An exposed phenylalanine, next to a methionine on a helix, marks one end of a binding site on ribosome-binding factor A from Eggerthellaceae. The site runs along that helix and takes in a neighbouring loop and strand.

Target sequence: MKKTNRKVDEQAKVEISNILMFEVSDPRLQFVTITGCKVSFDRAYAEVFYTTTPDNYADAEIALGKAKGHIRSVMARNLDWKKAPELRFRLDETIDNAVRIENQIESERERFGYDSEESEEGEL

The binder is a 66-residue miniprotein of two helices joined by a loop.

Starting sequence: SILAEMRRAVRSIFRDFINEMKRLLKKAEDDDEEYLKKFVEPLYELFLALKALLEAIRAAEIKEAQ

In silico complex, binder last:
Amino acid sequence: MKKTNRKVDEQAKVEISNILMFEVSDPRLQFVTITGCKVSFDRAYAEVFYTTTPDNYADAEIALGKAKGHIRSVMARNLDWKKAPELRFRLDETIDNAVRIENQIESERERFGYDSEESEEGEL
Amino acid sequence: SILAEMRRAVRSIFRDFINEMKRLLKKAEDDDEEYLKKFVEPLYELFLALKALLEAIRAAEIKEAQ
């Protein structure tokens, strides 16, 4: 198993964010935020983790699928990489789960009235 | 408009953050986890916060146009 390069992972994350912000015009991509990236050591593929607004999940998936070839080419060129990794966009489950759980907890908090720490918690 | 001026200012800050992160990453050694955590990751966290602000400004602009 090849180990990853932390510098390469960060370079890809920053450059993909740059491309989404300044190099694409698809409105479905304007609300996509890159939260992490793992590039395989041989640069054959890169897992790219993202979040988006709750009402944009399906559109973002479609738009990323259509744009990934362009993003891949621009990223590799801007980073002067000899091999352009295949981009595999994946929803960031940690942040997305937090949003979904927050909505569920808010509904249940109204019914149960509990808090995560002290007994009464207007913990904020 | 004020919203358009804010959007342009935030986008300019985005460009500065991107450029600074690229500069810092160029100096990094391949597996320098301490360097990345100290200098690069904090800038990226601020970039994420500014992106949330830009999204809010854009949403306000869309609502205002309606």

All structures and binding outcomes here are computed, and none has been checked by experiment. Each candidate is compared with the parent sequence, the best design so far, and its swaps are kept only if it does better.

The first candidate, E29W, replaces a glutamate in the binder's loop that only grazes target Lys7. The variant is predicted to be no different from the parent sequence in binding. Tryptophan makes just as little contact, so its ring apparently has nothing to rest on.

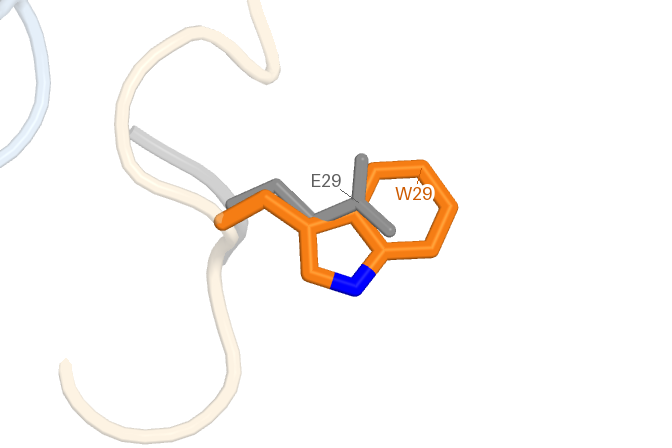
The E29W swap, with the old side chain gray and the new one orange; target residues, blue in close-ups, are too distant to appear here. In every panel, a dashed line is a polar contact in that particular model; a bond that most other predictions lack is treated as absent in the text.

E55N alters a glutamate on the binder's second helix that lies against target Phe31. This variant is predicted to bind more strongly and becomes the parent sequence. Asn55 meets the same ring, and a shorter, neutral side chain may be easier to place there than a carboxylate, which is costly to strip of water.

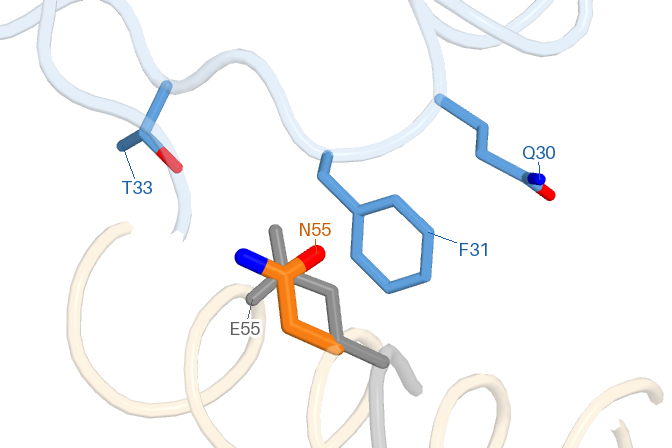
E55N beside target Gln30, Phe31 and Thr33.

On the binder's first helix, R11W replaces an arginine that rests on target Phe22 and hydrogen-bonds to the backbone of target Met21. The computed outcome is a large loss of binding. The complex can no longer be placed reliably, perhaps because the rigid indole does not fit where the flexible arginine does.

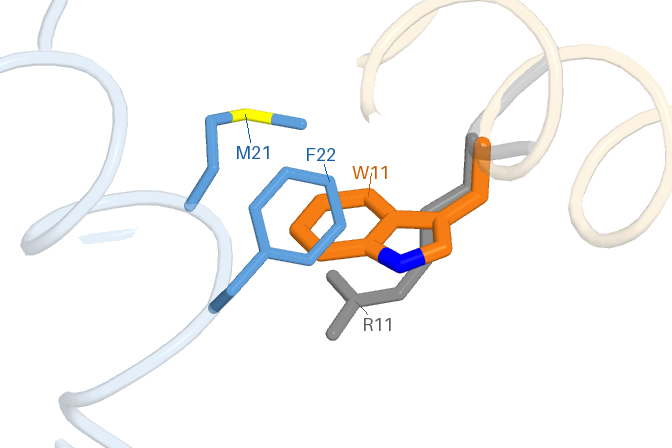
R11W laid onto the parent's pose, with target Met21 and Phe22.

R15W makes the same swap one turn along, where binder Arg15 also leans on target Phe22. The variant is predicted to be a far weaker binder. With no trustworthy model of the complex the cause is uncertain, though crowding is again plausible.

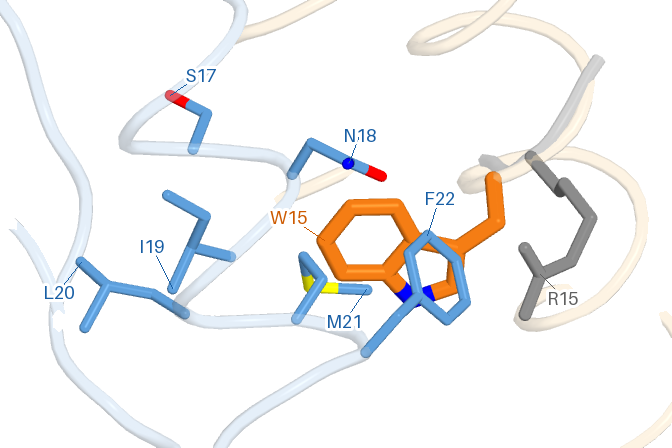
R15W laid onto the parent's pose, with target residues Ser17 through Phe22.

R11M/L36A/E41R changes binder Arg11 along with two residues at target Arg6: binder Leu36, which touches it, and binder Glu41, which forms a salt bridge with it. The variant is expected to bind far less strongly, and it has no dependable bound position. Trimming the leucine and facing one arginine with another could both hurt, but the three swaps cannot be judged separately.

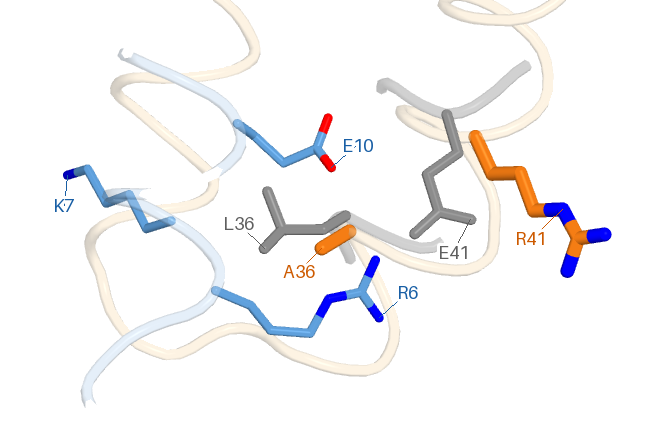
E41R and L36A laid onto the parent's pose, with target Arg6, Lys7 and Glu10.

R11V/F17I/F39Y combines another replacement of binder Arg11 with swaps at two phenylalanines that have no lasting contact with the target. The predicted outcome is an improvement, and all three swaps enter the parent sequence. Val11 stays against target Phe22 without the backbone hydrogen bond, while Ile17 and Tyr39 remain outside the interface. Among other shifts, binder Arg58 gains a hydrogen bond to the backbone of target Gln30, and binder Phe14 leaves target Phe22. No single swap can take the credit.

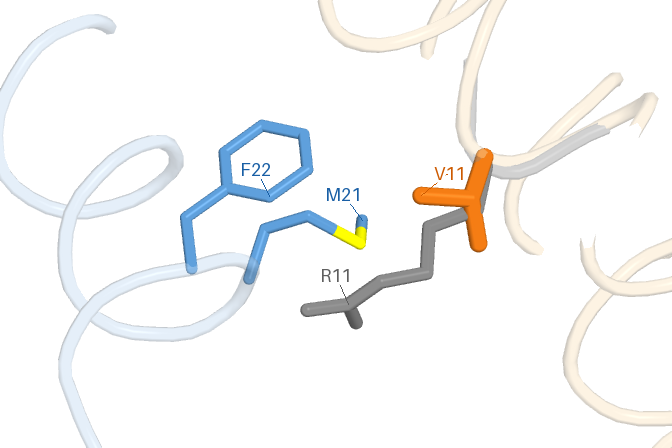
R11V beside target Met21 and Phe22.

V11R/I17S/R58I restores the arginine at target Phe22, makes the noncontacting binder position 17 polar, and replaces the arginine lying along target Gln30 and Phe31. The variant is a weaker binder in the prediction. Arg11 recovers its hydrogen bond, but Ile58 reaches only Phe31, and binder Lys51 loses its bond to the backbone of target Val32. Serine, a poor helix former, might also loosen the binder's own fold.

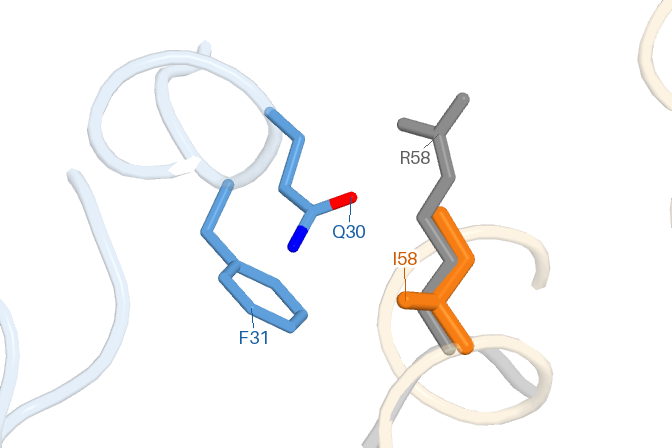
R58I beside target Gln30 and Phe31.

F14M replaces a ring on the binder's first helix that sits against target Met21. The variant is predicted to bind more strongly, and the swap is carried forward. Met14 has the same partner, and the only other change is that binder Leu36 parts from target Glu10. The contacts do not explain the gain, although a flexible chain may fit Met21 more comfortably than a ring.

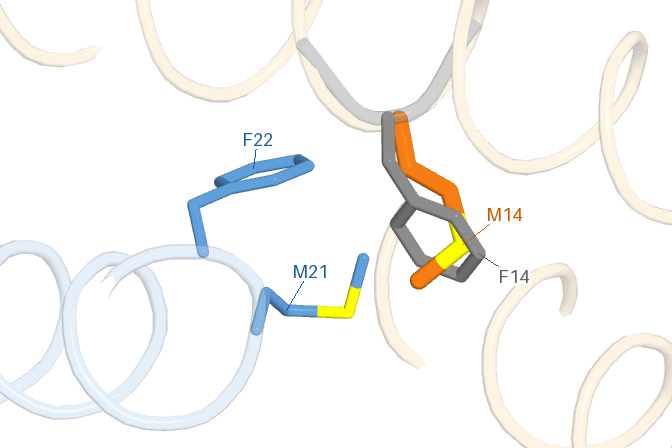
F14M beside target Met21 and Phe22.

E41D shortens the binder glutamate that pairs with target Arg6 while lying near the like charge of target Glu10. The computed outcome is essentially no change in binding. Aspartate retains both the attraction and the repulsion, which probably leaves the balance as it was.

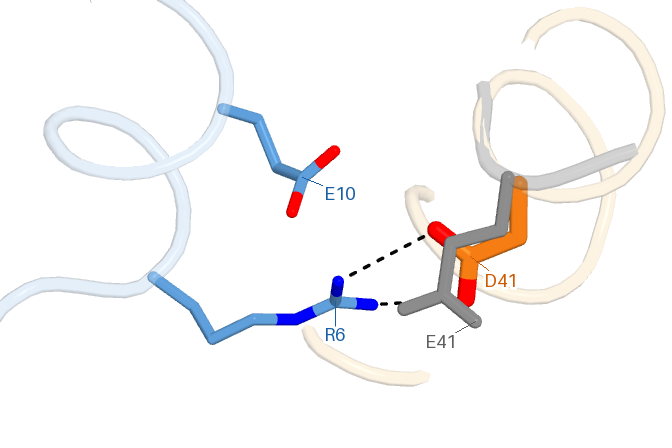
E41D beside target Arg6 and Glu10.

L54R replaces a leucine on the binder's second helix that now only brushes target Met21. The variant is predicted to be about as good a binder as the parent sequence. Arg54 hydrogen-bonds to the backbone of target Gln30, but binder Phe47 and Arg58 lose their packing against target Met21 and Gln30, respectively, which may cancel the benefit.

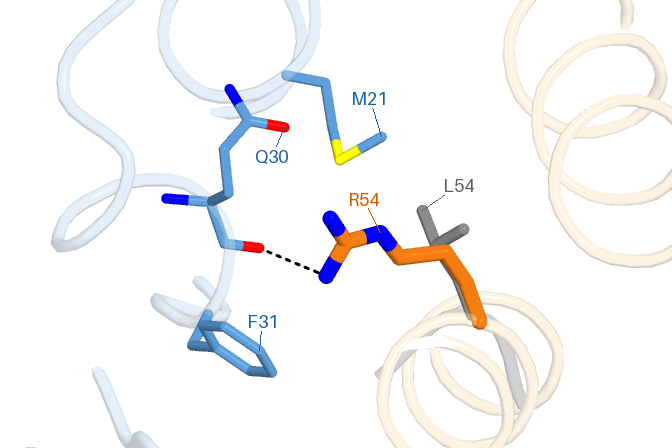
L54R beside target Met21, Gln30 and Phe31.

E41K reverses the charge of the binder residue that bridges to target Arg6. The variant is expected to bind about as strongly as the parent sequence. Lys41 merely skims target Asn5, and both the salt bridge and the repulsion from target Glu10 are gone. A salt bridge made next to a like charge may be worth little overall.

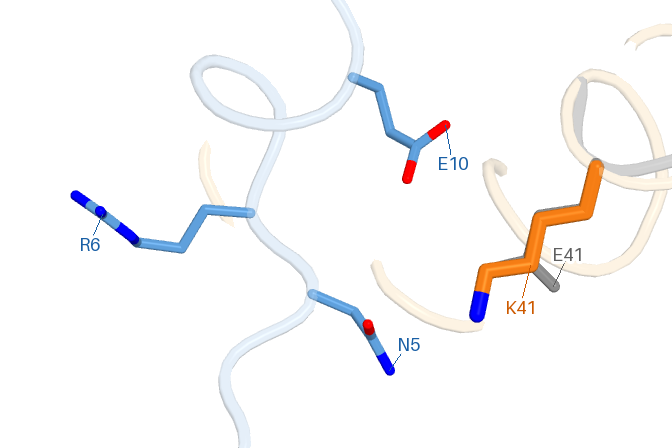
E41K beside target Asn5, Arg6 and Glu10.

In the binder's loop, D30L replaces an aspartate in faint contact with target Asn5, Arg6 and Lys7. The predicted effect on binding is negligible. Leucine makes only glancing contacts from target Lys3 to Lys7, a polar stretch that seems to offer it no pocket.

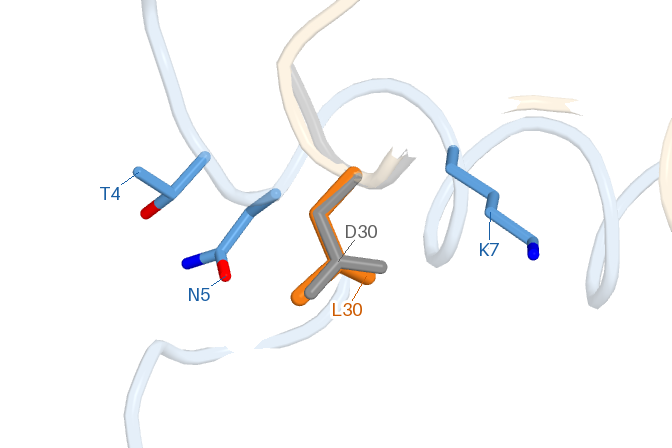
D30L beside target Thr4, Asn5 and Lys7.

V11I adds one carbon to the binder valine resting on target Phe22. The variant is much the same as the parent sequence in modelled binding. Isoleucine meets the same ring, suggesting that either branched hydrophobic residue serves.

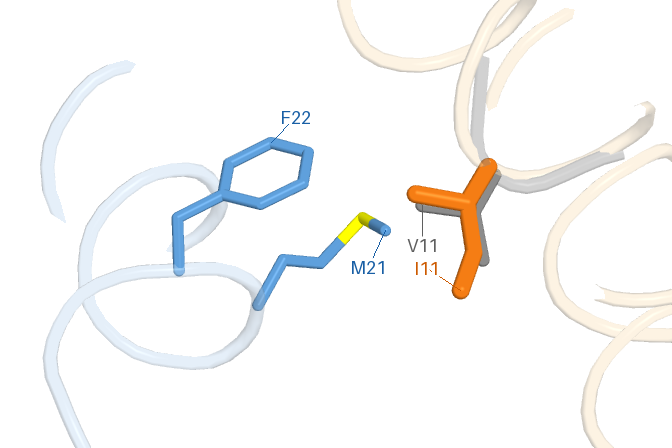
V11I beside target Met21 and Phe22.

N55W puts a large aromatic group in place of the binder asparagine at target Phe31. The variant is predicted to bind less strongly. Trp55 contacts both Phe31 and target Gln30 and bonds to the Gln30 backbone. However, binder Arg58 no longer packs against either residue, and binder Lys51 comes away from target Thr33. The tryptophan appears to gain its contacts at its neighbours' expense.

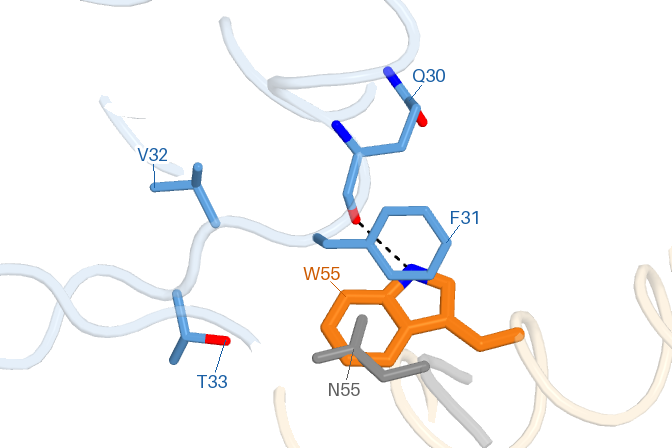
N55W beside target Gln30, Phe31, Val32 and Thr33.

F47L shrinks a residue on the binder's second helix that spans target Ser17 and Met21. The computed outcome is little change in binding. Leu47 has no persistent target contact, which implies that the ring's contacts contribute little.

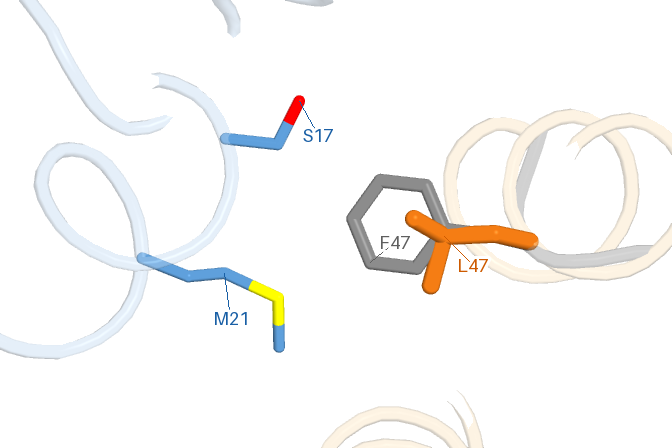
F47L beside target Ser17 and Met21.

M21Y/K22R/L25G alters a cluster on the binder's first helix. Binder Met21 touches target Val14, and binder Lys22 pairs with target Glu15 and lies against Asn18. Binder Leu25 covers target Glu10, Gln11 and Val14 while its backbone bonds to Lys7. The variant is predicted to be a far weaker binder. Tyr21 keeps Val14 and adds a hydrogen bond to Glu10, and Arg22 keeps the salt bridge but loses Asn18. Gly25 scarcely reaches the target. Exchanging a well-packed leucine for helix-weakening glycine is the likeliest cause, though it is not tested alone.

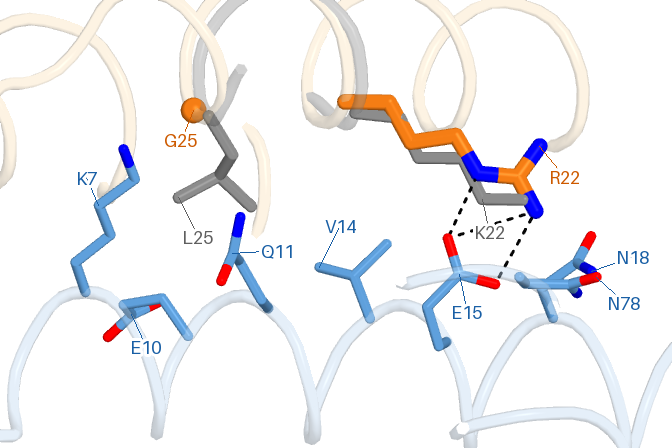
K22R and L25G with target residues including Lys7, Glu10, Gln11, Val14, Glu15 and Asn18.

R58I, now on its own, removes the binder arginine that lies on target Gln30 and Phe31 and bonds to the Gln30 backbone. The variant is expected to bind about as well as the parent sequence. Ile58 keeps only Phe31. The earlier loss with V11R/I17S/R58I may therefore owe more to the other two swaps, although the parent sequence has since changed.

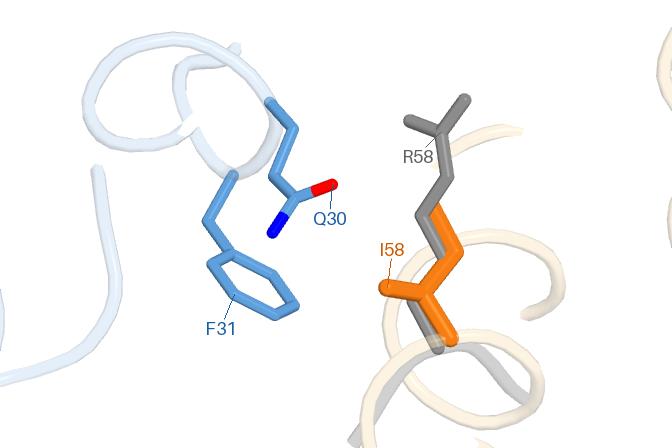
The single R58I swap beside target Gln30 and Phe31.

R58E reverses the charge of that same arginine at target Gln30 and Phe31. The predicted outcome is no real change in binding. Glu58 touches both and hydrogen-bonds to Gln30, while binder Lys51 loses its bond to target Val32. Charge seems to matter little at position 58.

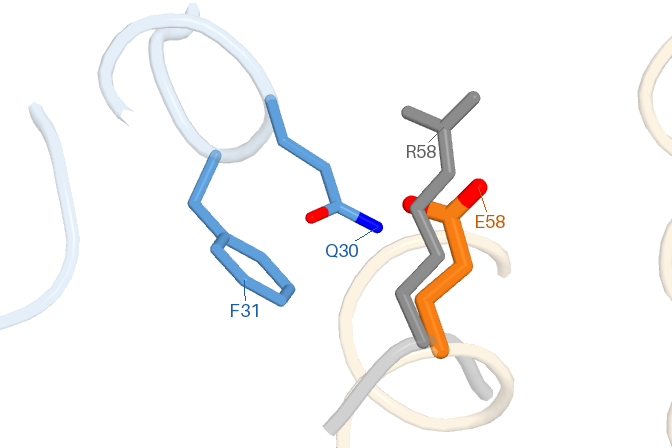
R58E beside target Gln30 and Phe31.

M21V shortens the binder methionine that touches target Val14. The variant is on a par with the parent sequence in predicted binding. Val21 holds the contact, and binder Ile18 and Lys22 also close in on Val14. These gains may be offset as binder Val11 leaves target Phe22 and Lys22 leaves target Asn18.

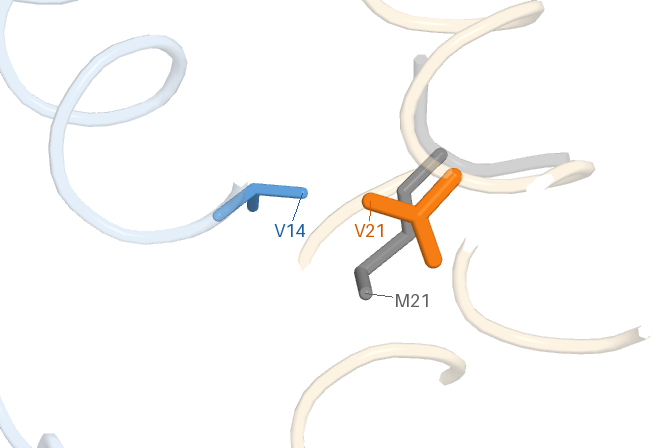
M21V beside target Val14.

The best design overall carries R11V/F14M/F17I/F39Y/E55N. It is predicted to bind far better than the starting sequence, and its interface is modelled with confidence.

Final sequence: SILAEMRRAVVSIMRDIINEMKRLLKKAEDDDEEYLKKYVEPLYELFLALKALLNAIRAAEIKEAQ

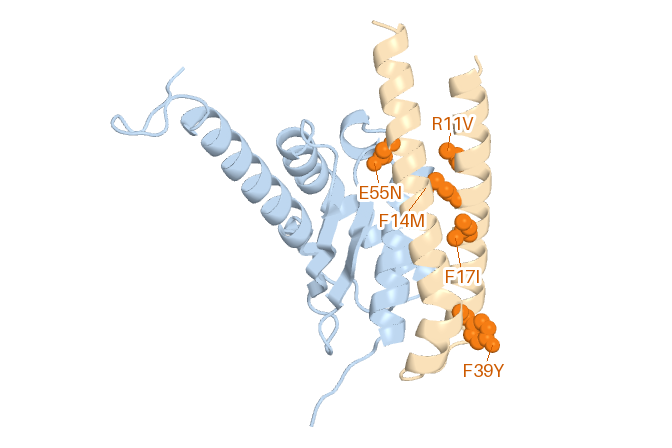
The whole final complex, with the target pale blue, the binder pale orange and the side chains that differ from the start as orange spheres.

At target Met21 and Phe22, the predictions favor moderately sized or flexible side chains: valine or isoleucine at binder position 11, methionine at 14 and arginine retained at 15. Around target Val14, they favor keeping binder Leu25, with methionine or valine at 21 and Lys22 paired with target Glu15. Beside target Phe31, they prefer a small, neutral asparagine at binder position 55 to glutamate or tryptophan.

Other modelled contacts are never tested by a swap. Binder Tyr44 hydrogen-bonds to target Ser17 and the Ile34 backbone, binder Lys51 to the backbones of target Gln30 and Val32, and binder Glu33 forms a salt bridge with target Arg6. Binder positions 29, 30, 41, 47, 54 and 58 tolerate the single swaps tried without benefit. The predictions argue against tryptophan at 11, 15 or 55, and against the combinations that strip the leucine from 25 or 36 or place serine at 17.